Researcher: The target is a DUF3168 domain-containing protein from Nocardia, possibly just one domain of it. Our binder is a nanobody, numbered sequentially, and its site is a helical face with adjoining loops and a short stretch of strand.

Target: MPELVEFPAVETVVVAYLTARLAARGDPARIATAVPDPRPSRLVRVTAAGGGNDRLVLAARMVIVECWDTREPAAVELAELAHAILLAAARDPAEPRFRAVTTVGAPVNHEDPDTRCPRYQFTVSVDLRGTLFQPGPTAPEAPL

Starting nanobody: EVQLVESGGGLVQAGGSLRLSCVASGITFGDNPLAWYRQPPGNERDWVATIVDGVTIYADSVKGRFTVSRDNAKNTLYLQMNSLEPEDTATYYCWDNNYQIWGQGTLVTVSS

The two are predicted to dock like this:
Amino acid sequence: MPELVEFPAVETVVVAYLTARLAARGDPARIATAVPDPRPSRLVRVTAAGGGNDRLVLAARMVIVECWDTREPAAVELAELAHAILLAAARDPAEPRFRAVTTVGAPVNHEDPDTRCPRYQFTVSVDLRGTLFQPGPTAPEAPL
Amino acid sequence: EVQLVESGGGLVQAGGSLRLSCVASGITFGDNPLAWYRQPPGNERDWVATIVDGVTIYADSVKGRFTVSRDNAKNTLYLQMNSLEPEDTATYYCWDNNYQIWGQGTLVTVSS
Repeated sequence: MPELVEFPAVETVVVAYLTARLAARGDPARIATAVPDPRPSRLVRVTAAGGGNDRLVLAARMVIVECWDTREPAAVELAELAHAILLAAARDPAEPRFRAVTTVGAPVNHEDPDTRCPRYQFTVSVDLRGTLFQPGPTAPEAPL
Repeated sequence: EVQLVESGGGLVQAGGSLRLSCVASGITFGDNPLAWYRQPPGNERDWVATIVDGVTIYADSVKGRFTVSRDNAKNTLYLQMNSLEPEDTATYYCWDNNYQIWGQGTLVTVSS
């Protein structure tokens, strides 16, 4: 029977990495997978947008990253920073799960239609390393 | 009142182990991104580890020696510190990204 490969949830890995690296730079941005209510003024939202597992232990995952702030220059600076952090992730020994990160769409203005607050969005493709599923549990011995 | 309270710090010999706890009150950790930081004497606060759900990431200096975990039923974040070195001497702080709040810190002193 062929071995099964599991891949980590890409949203969770990206949120963890961005949280660690933005915090290391003293950036107070809140990093989330859903827009909190109330929305923080400086926010990075990470959304998985699909992908495939057409390599043995590597999976390509599309990730949409949205960056808000109160002023447009701050929102674009956050988007450019988050984008740069993710592009560097494949070279970061602290995060071995990223094999490669490739830009699919560079940061662009994508104003939030509900609030008209400044929002920049970019898209990356992330090649994640998978791990083998643990073998299924041995069936319990039936009492005889 | 919303607060994070760290505990478990103390004096330990090099090579020893400690387990730090951070208990939240007034909020629920849930799936919030959580982190540990440390501030060595006379230095800036450095990032140690982050946990988001079951996904963890560690600073290079602690990788393989420290383990971050969370127990949502107890609303508690943990840091298991093994193979402690004198360079690990610092005040350790818990941080919640969603609420943007820090704990008061717990001092860890590693003697040679």

Modeller: Every structure and binding outcome here is a computational prediction, with nothing measured.

Researcher: What happens with F29L in CDR1 and N98D in CDR3?

Modeller: The modelled interface deteriorates sharply, and no reliable pose emerges. Binder Phe29 has no stable contact, whereas Asn98 hydrogen-bonds to and rests against target Arg30. Aspartate might seem to suit arginine, but this pair fails for reasons the contacts leave open.

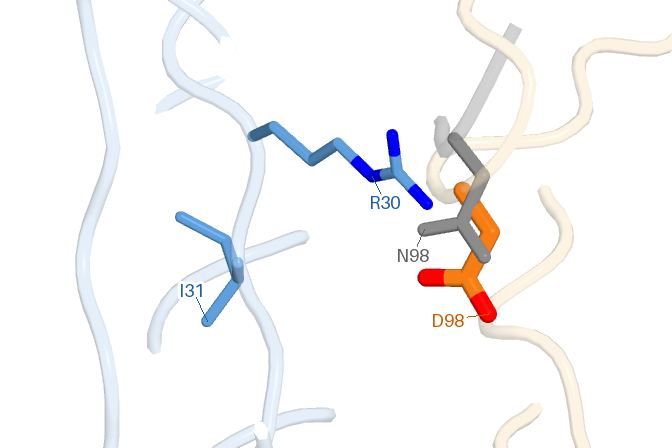
N98D near target Arg30 and Ile31, with the old side chain gray, the new orange and target residues blue. Only one of the repeated predictions is pictured each time, with dashes for its possible hydrogen bonds; the text follows the consensus of the predictions, so the two can differ.

Researcher: And P33T in CDR1 with T50N in CDR2?

Modeller: Again the modelled interface deteriorates greatly, leaving the pose uncertain. Both original residues touch target Thr19, and Thr50 also meets Ala16. More polar replacements may suit this helix poorly.

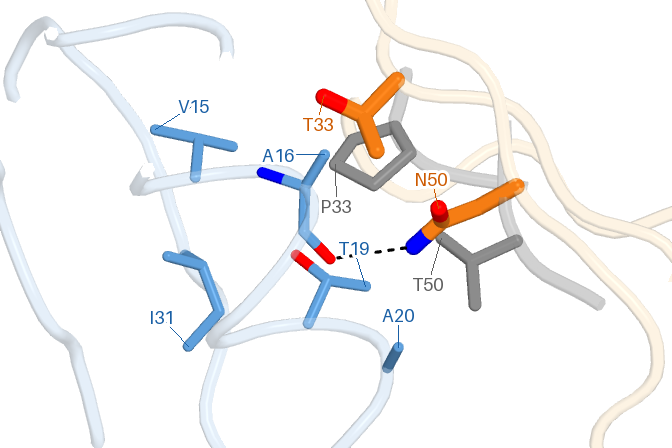
T50N and P33T beside target Ala16, Thr19 and Ala20.

Researcher: What about V55L in CDR2?

Modeller: It brings a severe deterioration of the modelled interface. Valine lies against target Thr12 and Val13; with leucine, the nanobody has no dependable placement, so the cause is unclear.

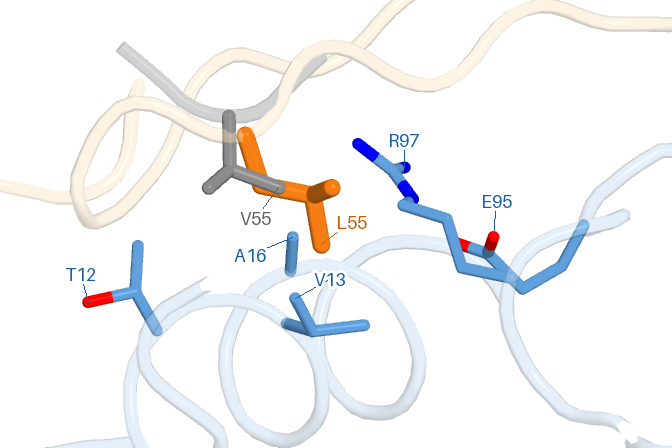
V55L laid onto the earlier pose, near target Thr12 and Val13.

Researcher: Y58D, also in CDR2?

Modeller: The modelled interface improves, making this the current lead. Either residue merely grazes target Ala94, and binder Lys63 loses its hydrogen bond to the backbone of target Pro93. The contacts don't explain the gain.

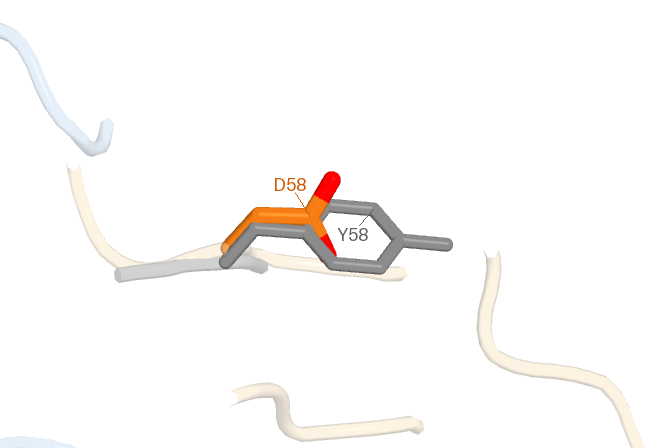
Y58D, with no target residue close enough to draw.

Researcher: Suppose we add I57L and D58S in that loop?

Modeller: The modelled interface deteriorates. Binder Ile57 touches target Ala16, Tyr17, Ala94 and Glu95, but leucine keeps only Tyr17 and Glu95. Ser58 stays peripheral, and Lys63 regains its bond. Lost packing may matter, though neither mutation is isolated.

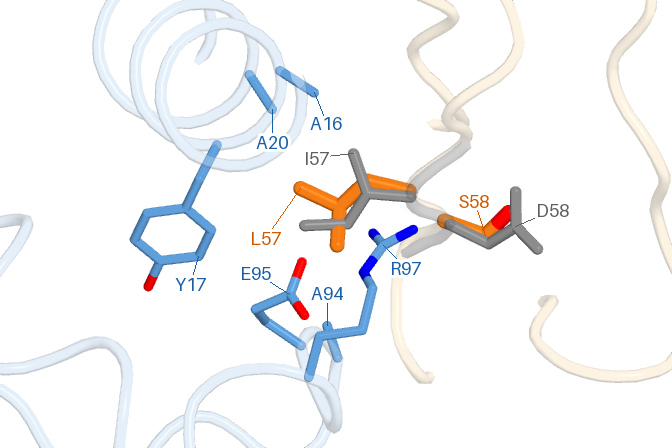
I57L and D58S near target Tyr17, Ala94 and Glu95.

Researcher: How does Q100L in CDR3 fare?

Modeller: The modelled interface deteriorates drastically, with no trustworthy pose. Glutamine touches target Pro28 and hydrogen-bonds to its backbone. Leucine's side chain cannot make that bond, which may matter in this design.

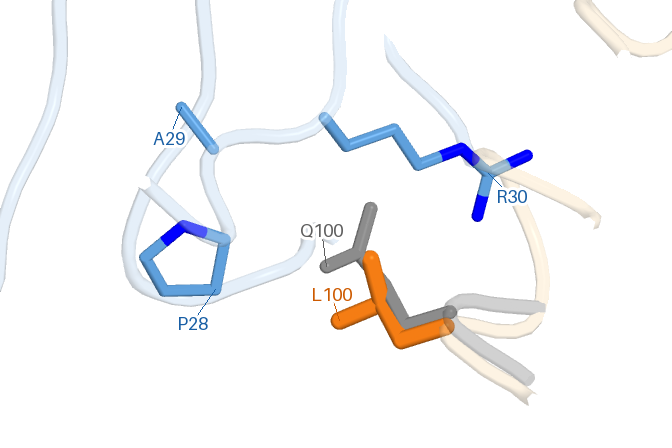
Q100L beside target Pro28, Ala29 and Arg30.

Researcher: T50V together with N98Q?

Modeller: This pair improves the modelled interface and joins Y58D in the current lead. Valine replaces threonine's hydroxyl with a methyl, keeping target Thr19 and adding Ala20, plausibly a better nonpolar fit. Binder Gln98 retains only its backbone hydrogen bond to target Arg30, and binder Asn97 loses contact with Thr19. The two mutations' contributions can't be separated.

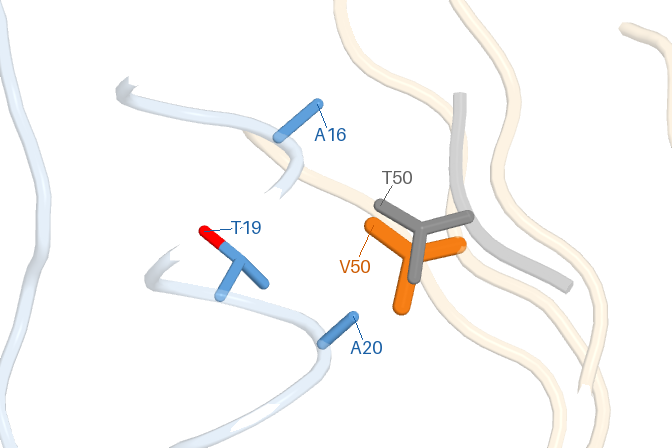
T50V against target Ala16, Thr19 and Ala20.

Researcher: What do P33V and V55I do?

Modeller: They cause a large deterioration in the modelled interface. Val33 still meets target Thr19, and Ile55 still meets Thr12 and Val13, while binder Gln100 stops packing against target Pro28. Losing proline's rigidity could matter, but the contacts say little.

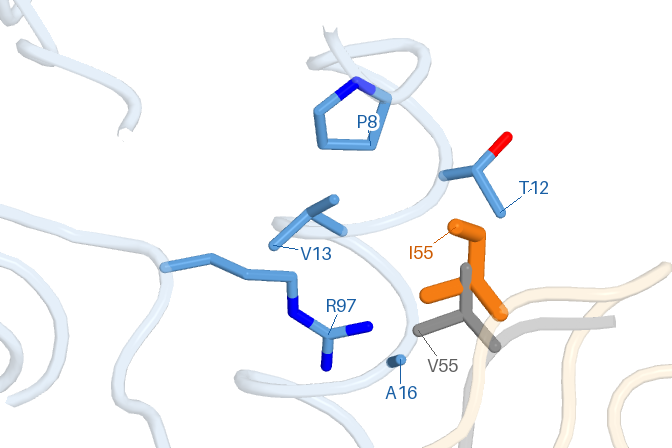
V55I near target Thr12 and Val13.

Researcher: D53W, in CDR2?

Modeller: The modelled interface deteriorates. Aspartate hardly reaches target Thr12, while tryptophan packs against it. That added contact may not compensate for a large, partly exposed ring.

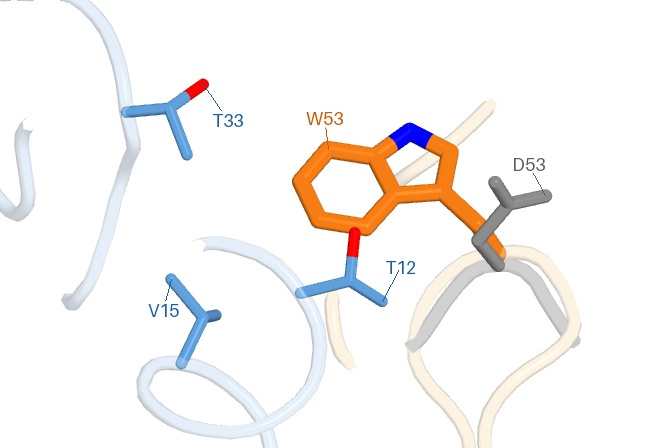
D53W near target Thr12, Val15 and Thr33.

Researcher: And V55A with D58G?

Modeller: Here too the modelled interface deteriorates. Ala55 keeps target Thr12 and Val13, and Gly58 just brushes Ala94 and Leu144. Alanine offers less nonpolar surface and glycine loosens the backbone; either could contribute.

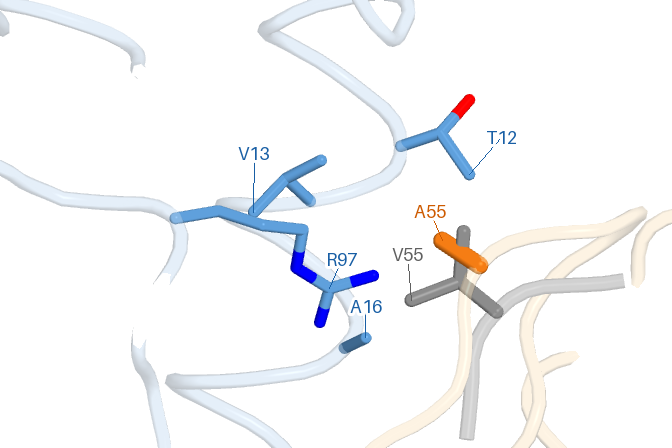
V55A beside target Thr12 and Val13.

Researcher: What about T56E in CDR2 plus Q100E?

Modeller: The modelled interface deteriorates steeply. Glu56 preserves the backbone hydrogen bond to target Arg97, and Glu100 trades target Pro28 for packing and a salt bridge with Arg30. Binder Tyr37 loses target Ala23, which binder Trp47 picks up, and Pro33 gains target Val15. The nanobody may be shifting; a salt bridge alone guarantees nothing.

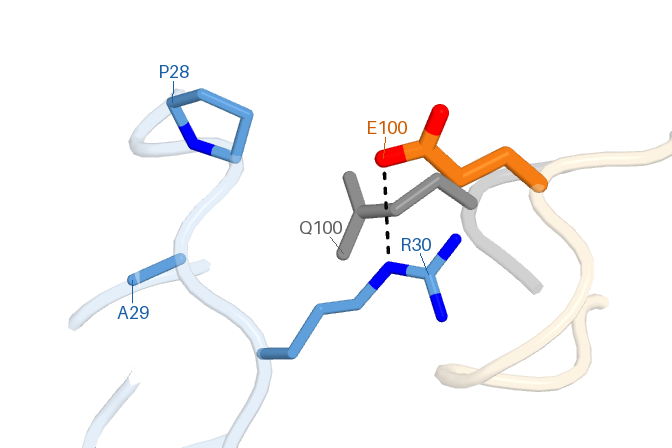
Q100E near target Pro28 and Arg30.

Researcher: F29L and Q100L together?

Modeller: Now the modelled interface improves, and both enter the current lead. Leu29 has no stable contact, while Leu100 gives up target Pro28 and lies against Arg30, whose aliphatic stretch can suit leucine. Q100L fared badly earlier, so its effect apparently depends on F29L, T50V or N98Q.

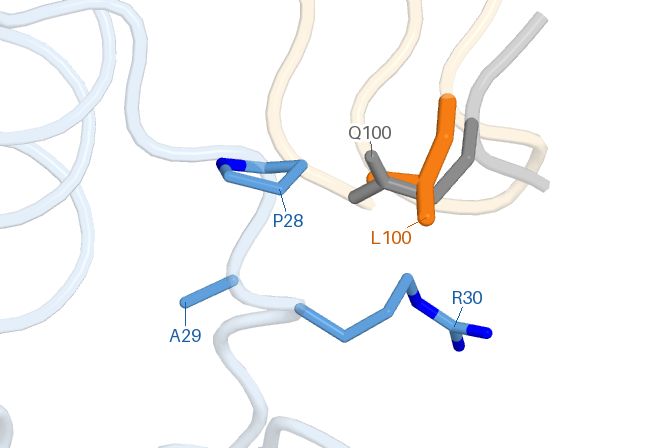
Q100L alongside target Pro28, Ala29 and Arg30.

Researcher: D53E with Y99N in CDR3?

Modeller: The modelled interface is essentially unchanged, so the current lead stays. Glu53, like aspartate, only skims target Thr12, and neither residue at 99 makes lasting contact. Binder Tyr37 gains a hydrogen bond to the backbone of target Ala20, without evident benefit.

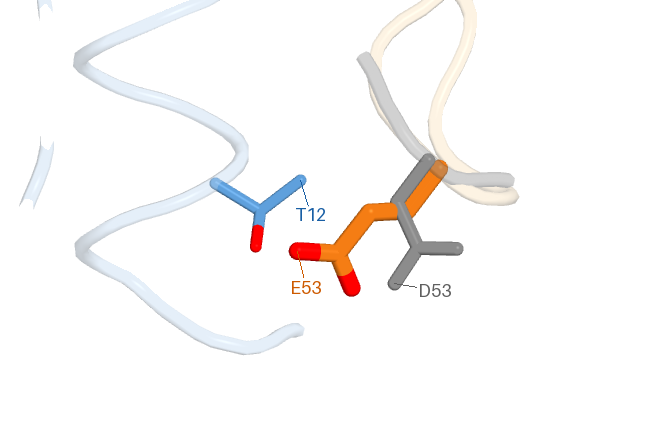
D53E near target Thr12.

Researcher: And V55L on the current lead?

Modeller: This time the modelled interface holds steady, and the mutation isn't kept. Leucine retains target Thr12 and Val13 and reaches Arg97, while binder Leu100 loses target Arg30. Tolerance for leucine seems to depend on the rest of the binder.

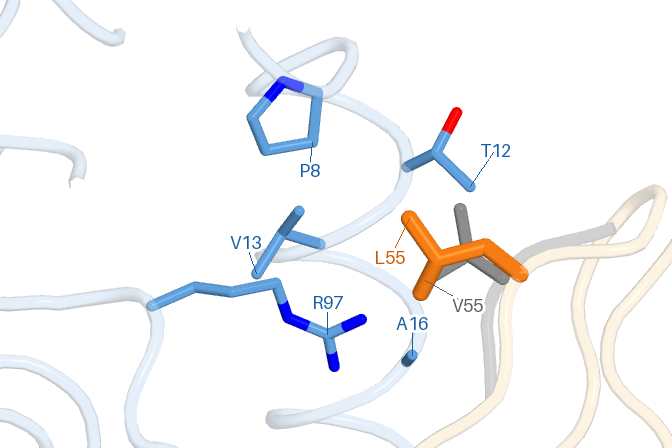
V55L near target Thr12, Val13 and Arg97.

Researcher: I57L paired with D58K?

Modeller: There is little change in the modelled interface, and the current lead stands. Leu57 again loses target Ala16 and Ala94, Lys58 only grazes Ala94, and binder Lys63 bonds to target Pro93's backbone. Neither that packing nor a negative charge at 58 appears essential here.

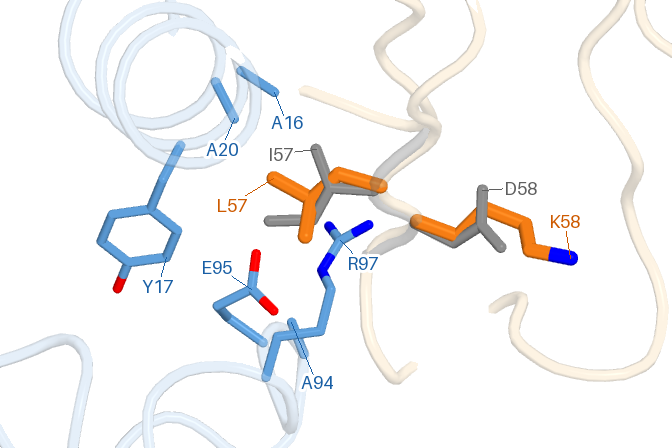
I57L and D58K near target Tyr17, Ala94 and Glu95.

Researcher: What about D58W?

Modeller: The modelled interface deteriorates badly. Tryptophan brushes target Arg97 instead of Ala94. Binder Val55 loses target Val13, and Ile57 loses Ala94 and Glu95, although Tyr37 gains the Ala20 backbone bond. A bulky ring may disturb how CDR2 sits, which would also fit the gain from removing tyrosine.

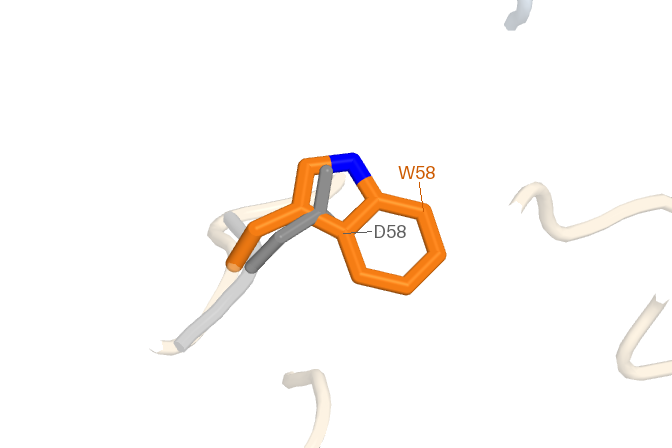
D58W with the old binder laid onto the new pose, and no target residue close enough to draw.

Researcher: Which design comes out best overall?

Modeller: The one carrying F29L, T50V, Y58D, N98Q and Q100L. Its modelled interface improves greatly over the start and is predicted with confidence.

Final nanobody: EVQLVESGGGLVQAGGSLRLSCVASGITLGDNPLAWYRQPPGNERDWVAVIVDGVTIDADSVKGRFTVSRDNAKNTLYLQMNSLEPEDTATYYCWDNQYLIWGQGTLVTVSS

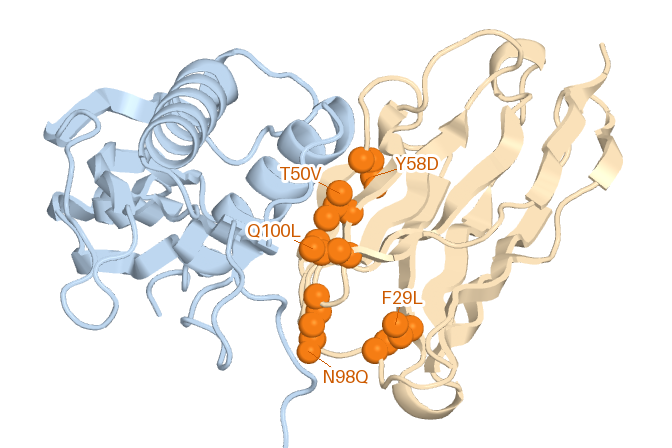
The final complex, target pale blue and binder pale orange, with mutated side chains as orange spheres.

Researcher: So what does this target want from a binder?

Modeller: The predictions favor compact nonpolar side chains along the target helix from Thr12 to Ala20: binder Pro33, Val50, Val52, Val55 and Ile57. The framework aromatics Tyr37 and Trp47, with CDR3's Trp95, cover target Ala20, Arg21, Ala23 and Ala24, though they are never varied here.

Backbone hydrogen bonds secure the edges: binder Thr56 to target Arg97, Lys63 to Ala94, and Asn97 and Gln98 to the stretch from Ala29 to Ile31. Beside target Arg30, the favored combination is neutral Gln98 with Leu100, the leucine succeeding only alongside the other retained mutations.

The predictions argue against tryptophan at 53 and large aromatics at 58, where aspartate serves well. Replacing Pro33 or aiming acidic residues at target Arg30 also looks risky, although that evidence comes only from paired mutations.